# A nanobody against the NlpE-like protein of Arenicella xantha

The surface covered on our target, the NlpE-like protein of Arenicella xantha, consists mostly of β-strands, with contributions from adjoining loops. It mixes aromatic and aliphatic side chains with several acidic ones.

Target sequence: MLFAGCTHHDAEVSVPSHWRYDTEEFSFGLQIIDEENCIAYAIHHERDGVGSDCKYQVKGNNYLVMGIKSDDSLHEPEYYKYIPEKQIFRYILEEGSETTMFELKEIEN

Starting nanobody: QVQLVETGGGLVQPGGSLRLSCTASGFGSSSPFMTWYRQAPGKQRELVAVIDLDGTNTNYTDSVRGRFTISRDNTKNMVYLQMNSLKPEDTAVYYCNVLGSSSWGQGTQVTVSS

In silico complex, binder last:
């Protein structure tokens, strides 16, 4: 809730929510479905895309996203760091790294 | 479905170089983010490098930055990992993948040993 003269930043990610990085030709997205389930996808705007169901766990502001393999086992975690003051996820190659690959912004519907 | 084939691994001395190649099919010629991972014996698979669709944006883990270069040639549907100044710590099976995919190829073994 925002009031005149105040700024509020959500400390936690909304559930469900949809986060995306867009370029002219492609989009990469993360859909938070419920408290443990997600969908990660990559779509070229003029061609087919790919998506995987995933599981996730939250440790502080780190979202550990684990793709579900065809044998129902989990892939090793990939790291998304939530930055409440900017309302973004930063995709990070390894835990503790300062290097950001790209940033996902929340989109509506 | 995405199919991934990695090649170019081998045995090399410390300080040497190798160039890995990856063919990804199932998207046609326009693949989204492409990645390289590696898995050392007894360790979990770790992401090493990523490149976007047109090759403009790349990134690397700190342990390989300045030594490894990811590139792609969309006309050949190929992704590459140029590995220079190799160290014994780089010994691993290397895998490419499409970001967002849980399918994996066989990988290619890189061994750095004196």
């Amino acid at each position: 809730m925002l009031f005149a003269g105040c700024t509020h930043h959500d400390a936690e990610v909304s559930v469900p929510s949809h986060w995306r990085y867009d370029t002219e030709e492609f989009s990469f997205g993360l859909q938070i479905i419920d408290e443990e389930n997600c969908i990660a996808y990559a779509i070229h705007h003029e061609r087919d895309g790919v998506g995987s169901d995933c599981k996730y766990q939250v440790k502080g502001n780190n979202y550990l996203v684990m793709g579900i393999k065809s044998d129902d086992s989990l892939h090793e975690p990939e790291y998304y760091k939530y930055i409440p003051e900017k309302q973004i996820f930063r995709y990070i190659l390894e835990e503790g790294s300062e290097t950001t690959m790209f940033e996902l912004k929340e989109i509506e519907n | 479905q995405v199919q991934l084939v990695e090649t170019g691994g081998g045995l090399v001395q410390p300080g040497g170089s190798l160039r890995l190649s990856c063919t990804a099919s199932g998207f046609g010629s326009s693949s989204p983010f492409m990645t390289w991972y590696r898995q050392a014996p007894g360790k979990q698979r770790e992401l090493v490098a990523v490149i976007d669709l047109d090759g403009t944006n790349t990134n690397y883990t700190d342990s390989v930055r300045g030594r490894f270069t990811i590139s792609r040639d969309n006309t050949k549907n190929m992704v590459y990992l140029q590995m220079n100044s190799l160290k014994p710590e780089d010994t691993a099976v290397y895998y490419c993948n499409v970001l967002g995919s849980s399918s994996w190829g066989q990988g290619t073994q890189v061994t750095v040993s004196s």

Every structure and binding effect described here is computed rather than measured. Residues are numbered sequentially along each chain, without an antibody numbering scheme. Each design is made from, and compared with, the best one so far, called the reference. At first this is the starting nanobody, which cannot be placed reliably on the target.

## 1. D52V/N59V

D52V/N59V, in CDR2, is predicted to bind more weakly than the reference. Two polar side chains become small and hydrophobic, but neither nanobody has a trustworthy pose, so no particular contact can be blamed.

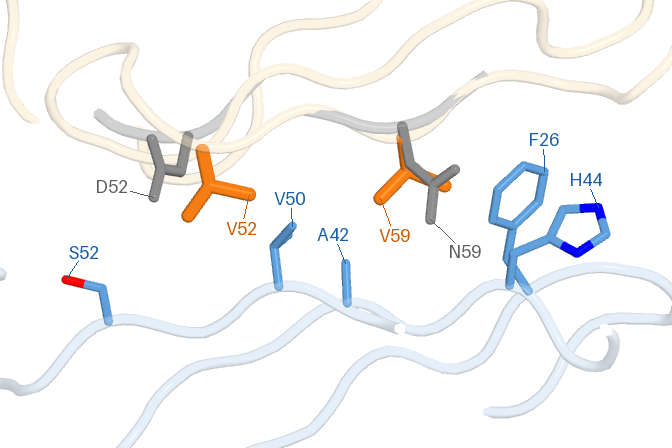
D52V/N59V with target F26, A42, H44 and V50, the old binder overlaid on the new pose, with old side chains gray, new ones orange and target residues blue. Here and below, any dashes link polar atoms that lie close in one sampled model; only those that persist from model to model count as bonds in the text.

## 2. F27V

F27V, in CDR1, weakens predicted binding. Valine keeps the position hydrophobic while giving up the aromatic ring. The placement stays uncertain, leaving the loss unexplained.

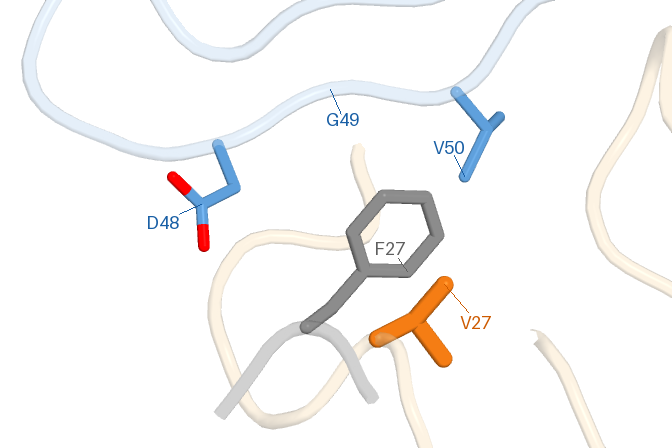
F27V with target D48, G49 and V50.

## 3. F33Y/L53V

With F33Y/L53V, the nanobody is predicted to bind more weakly. A CDR1 ring gains a hydroxyl and a CDR2 side chain shortens, and this design cannot separate their effects.

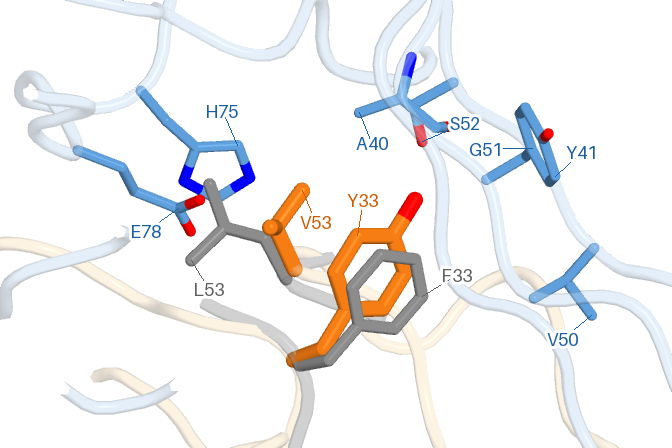
F33Y/L53V with target A40, Y41, H75 and E78, the old binder superposed on the new pose.

## 4. S29T/F33V

Weaker binding is predicted for S29T/F33V. Within CDR1, threonine adds a methyl group and valine replaces a much larger ring. No dependable interface emerges, and both substitutions are dropped.

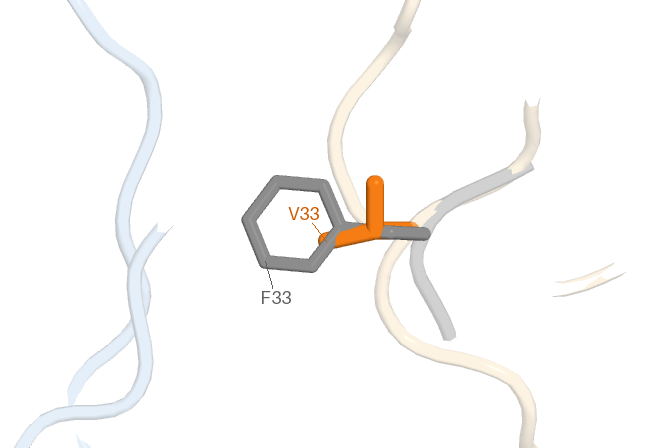
F33V, the old binder overlaid on the new pose, with no target residue near enough to draw.

## 5. G28D/N59M

G28D/N59M is predicted to bind more weakly. Aspartate brings charge and less backbone freedom to CDR1, while methionine replaces a CDR2 amide with a flexible hydrophobic chain. Without a settled pose, we cannot say what either touches.

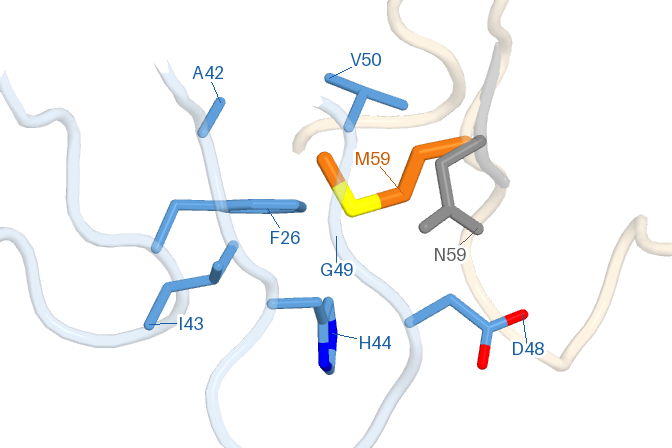
N59M with target F26, A42, H44 and D48, the old binder aligned to the new pose.

## 6. F33Y

F33Y alone lowers predicted affinity. This isolates one substitution from design 3: a single added hydroxyl is enough to disfavor the design. The position may prefer a wholly nonpolar ring, though no reliable contacts confirm that inference.

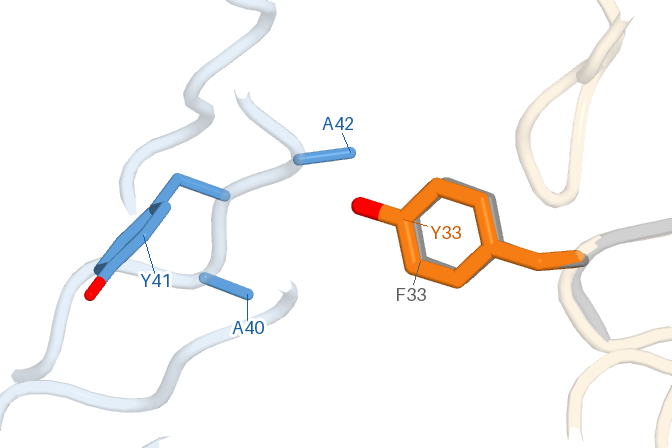
F33Y with target A40, Y41 and A42, the old binder overlaid on the new pose.

## 7. L99F/S102G

The CDR3 pair L99F/S102G is predicted to bind more weakly. One substitution adds aromatic bulk and the other loosens the backbone, but how the loop meets the target remains unresolved.

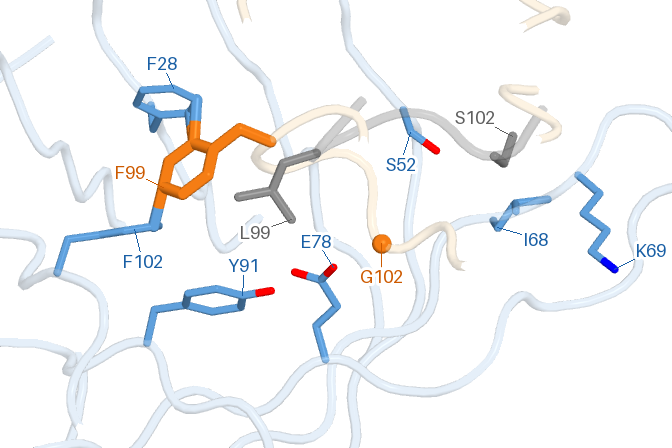
L99F/S102G with target F28, E78, Y91 and F102.

## 8. S102L

For S102L, the prediction is weaker binding. A small polar CDR3 residue becomes larger and hydrophobic. No firm contacts explain the result, but extra nonpolar surface is evidently no guarantee of a gain.

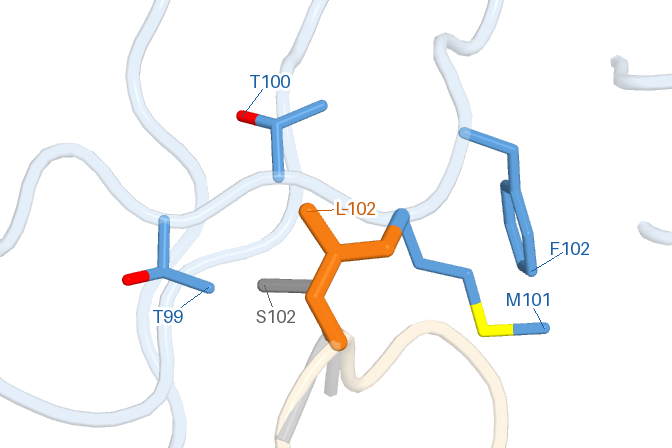
S102L with target T99, T100, M101 and F102, the old binder superposed on the new pose.

## 9. S29Q/V98Y

S29Q/V98Y is predicted to bind more weakly. Both side chains grow, giving CDR1 an amide and CDR3 a phenolic ring, yet the nanobody still finds no well-defined position.

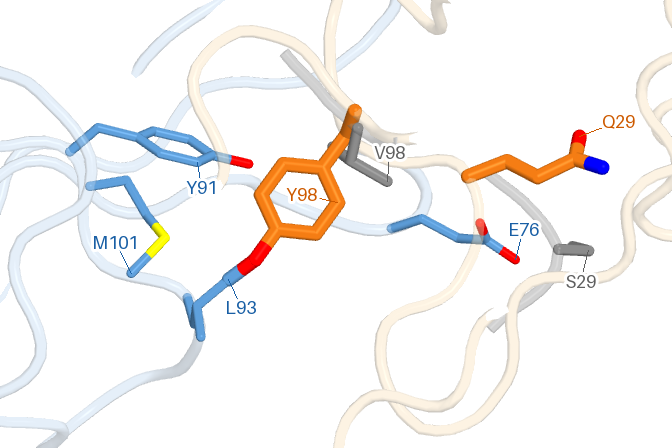
S29Q/V98Y with target E76, Y91, L93 and M101, the old binder aligned to the new pose.

## 10. F33I/S102E

Predicted binding weakens with F33I/S102E. CDR1 loses a ring and CDR3 gains a negative charge, which might suit an acidic surface poorly. With the pose uncertain, that remains conjecture.

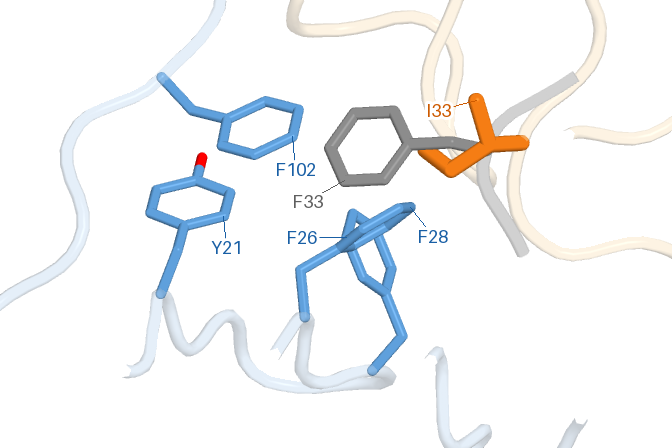
F33I with target Y21, F26, F28 and F102.

## 11. F27L/L99R

The F27L/L99R design is predicted to bind more weakly. Leucine replaces a CDR1 ring and arginine makes CDR3 positive. The target offers acidic partners, but no salt bridge can be assigned with confidence.

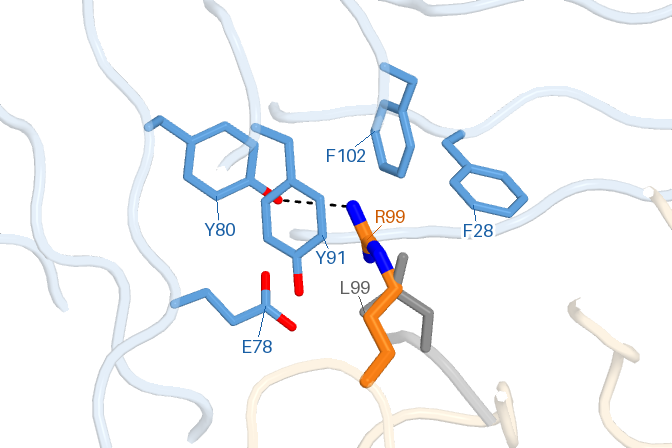
L99R with target F28, E78, Y80, Y91 and F102.

## 12. V50Y/N59V

V50Y/N59V, in CDR2, gives weaker predicted binding, again without a reliable pose. Designs 1 and 5 also lose binder N59 and fare worse. This hints that the asparagine is useful, although each design carries a second substitution.

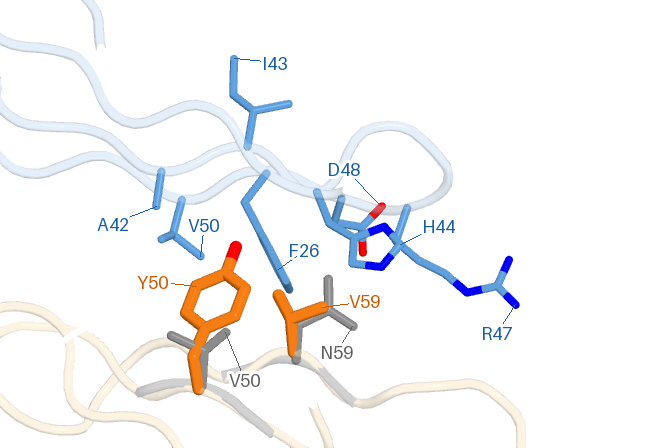
V50Y/N59V with target F26, H44, R47 and D48, the old binder overlaid on the new pose.

## 13. F27W/L99W

F27W/L99W is predicted to bind more weakly. Large indole rings in CDR1 and CDR3 do not settle the placement, and either could account for the loss. The starting nanobody is still the reference.

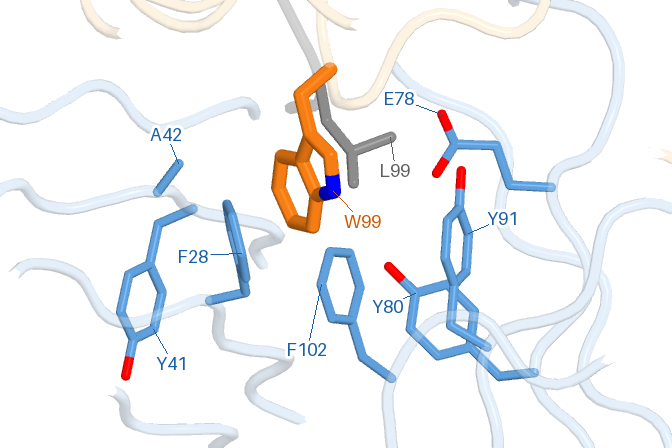
L99W with target F28, Y41, E78, Y80 and F102.

## 14. F27N

F27N is predicted to bind more tightly and becomes the reference. The complex now has a credible pose, in which binder N27 only grazes target D48 and G49. Elsewhere in CDR1, binder F33 nestles among target Y21, F26, M101 and F102.

An amide may be more comfortable beside target D48 than phenylalanine, or the valine of design 2, in this sequence background. Such marginal contacts do not really explain the gain, however, and they establish no general need for polarity.

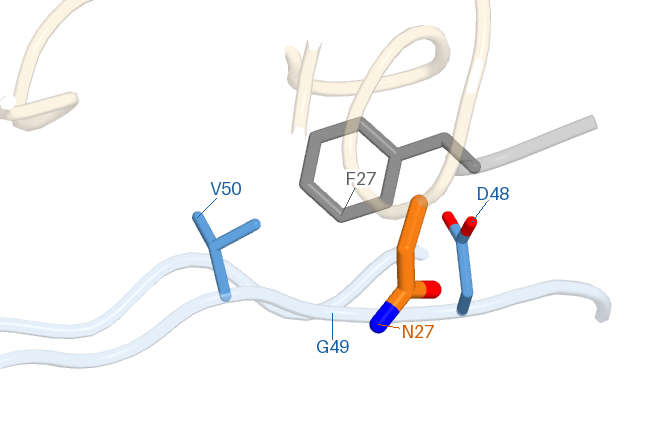
F27N with target D48, G49 and V50.

## 15. F33I/N57E

Adding F33I/N57E gives a design predicted to bind far more weakly. In the reference, binder F33 lies against target Y21, F26, M101 and F102, whereas binder N57, in CDR2, only brushes target M101. After the substitutions, the pose is no longer reliable.

Losing the ring is the likelier cause, since branched isoleucine cannot offer a broad, flat face to an aromatic cluster. The new glutamate may also contribute, as it is not tested alone. The F27N design remains the reference.

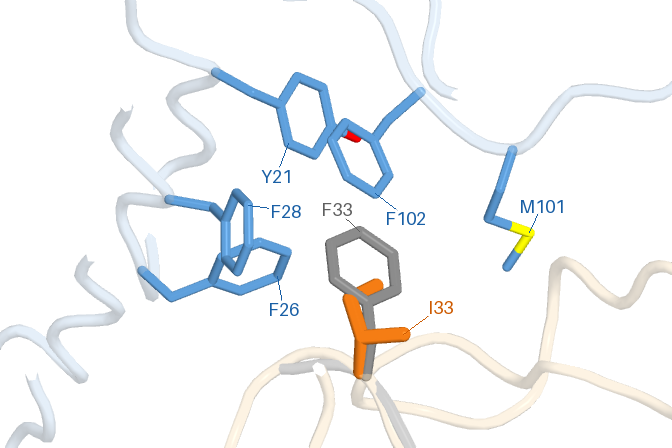
F33I with target Y21, F26, F28, M101 and F102, the variant overlaid on the earlier design's pose.

## 16. N27W/G100R

With N27W/G100R, the nanobody is predicted to bind more tightly, and both substitutions are carried forward. In CDR3, binder G100 makes only glancing contact with target S52 and E78. Its replacement, R100, rests against target F28, A40 and E78, forms a salt bridge with that glutamate, and hydrogen bonds to target Y80 and the backbone of target G29 and Y41. Arginine suits such a mixed site: its hydrocarbon stem can lie along nonpolar groups while its charged tip donates hydrogen bonds.

In CDR1, binder W27 leans on target V50, replacing the asparagine's faint contact with target D48 and G49. There are costs, too: the backbone of binder G28 loses a hydrogen bond to target D48, and binder F33 loses contact with target F26. The arginine network is a plausible source of the gain, but neither substitution is isolated, so neither can take the credit.

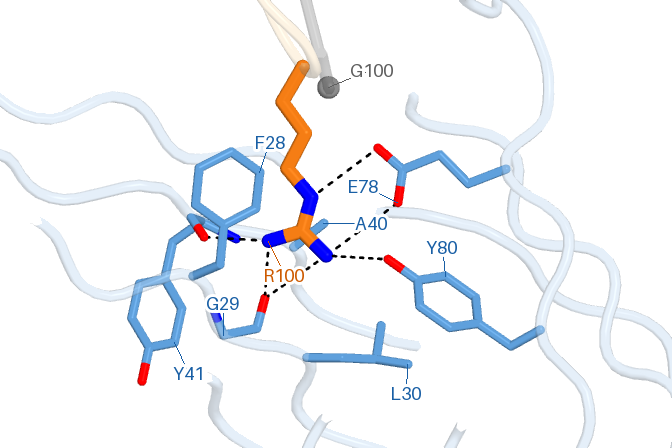
G100R with target F28, G29, A40, Y41, E78 and Y80.

## 17. P32S/T58A

Tighter binding is predicted for P32S/T58A, which becomes the reference. In CDR1, binder P32 contacts target F26 and F28, while S32 retains only the first of these. In CDR2, binder position 58 just skims target M101, whether as threonine or alanine.

These direct contacts do not explain the improvement. Next to the new serine, however, binder F33 regains its contact with target F26. Removing proline's backbone constraint may let the loop seat that ring better, though a contribution from T58A cannot be excluded.

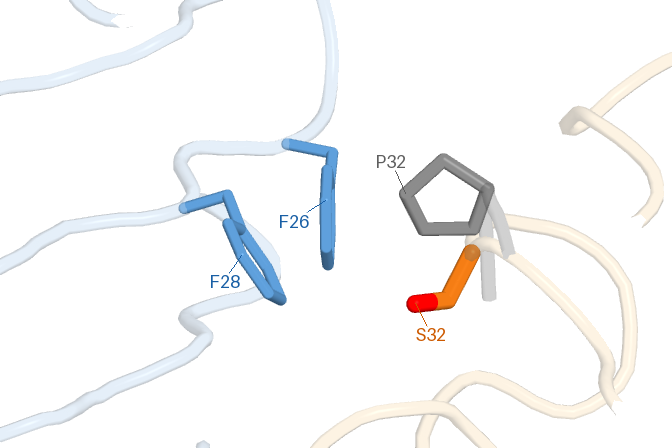
P32S with target F26 and F28.

## The resulting nanobody

Design 17 is the best overall and is predicted to bind far more tightly than the start, with a confidently modelled interface. Relative to the starting sequence, it carries F27W/P32S/T58A/G100R.

Final nanobody: QVQLVETGGGLVQPGGSLRLSCTASGWGSSSSFMTWYRQAPGKQRELVAVIDLDGTNANYTDSVRGRFTISRDNTKNMVYLQMNSLKPEDTAVYYCNVLRSSSWGQGTQVTVSS

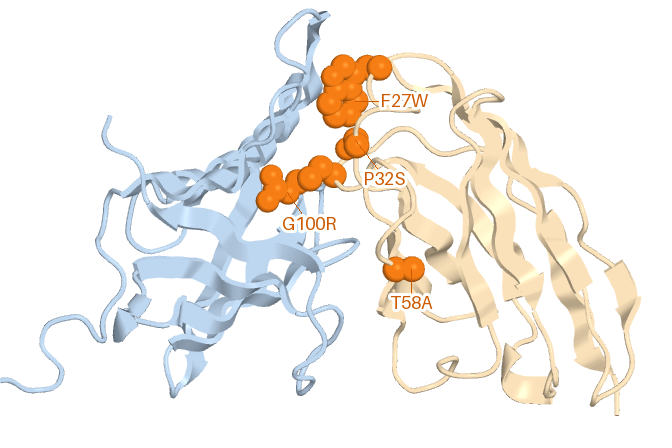
The whole final complex, with the target pale blue, the binder pale orange and the side chains that differ from the start as orange spheres.

## What this target wants from a binder

The predictions favor nonpolar side chains over the target's aromatic patch. Binder F33 meets target Y21, F26, M101 and F102, supported by binder L53 on target F26 and binder L99 on target F28 and F102. They also favor designs with arginine at binder position 100, long enough to pair with target E78 and reach backbone hydrogen-bond partners. Binder position 27 depends on context: asparagine helps on its own, while tryptophan, kept together with R100, covers target D48, G49 and V50. Small residues at binder positions 32 and 58 are favored as a pair.

Unchanged residues carry much of the remaining interface. Binder V50 and N59 lie against target L93 and M101, and the asparagine hydrogen bonds to the backbone of target T100. In the binder's framework, Y37 and W104 contact target E76, and binder R45 forms a salt bridge with it. Binder L47 meets target L93, binder R65 hydrogen bonds to target T99, and binder T61 and D62 engage target E94, the aspartate through its backbone despite the like charges. These framework roles are modelled but untested by substitution.

The predictions argue against adding a hydroxyl to binder F33, or placing valine at binder position 27 or leucine at 102. Removing the ring of binder F33 and replacing binder N59 or L99 also look unfavorable, though that evidence comes only from paired substitutions. Overall, they favor preserving the aromatic contacts and placing positive charge where it can reach an acidic partner.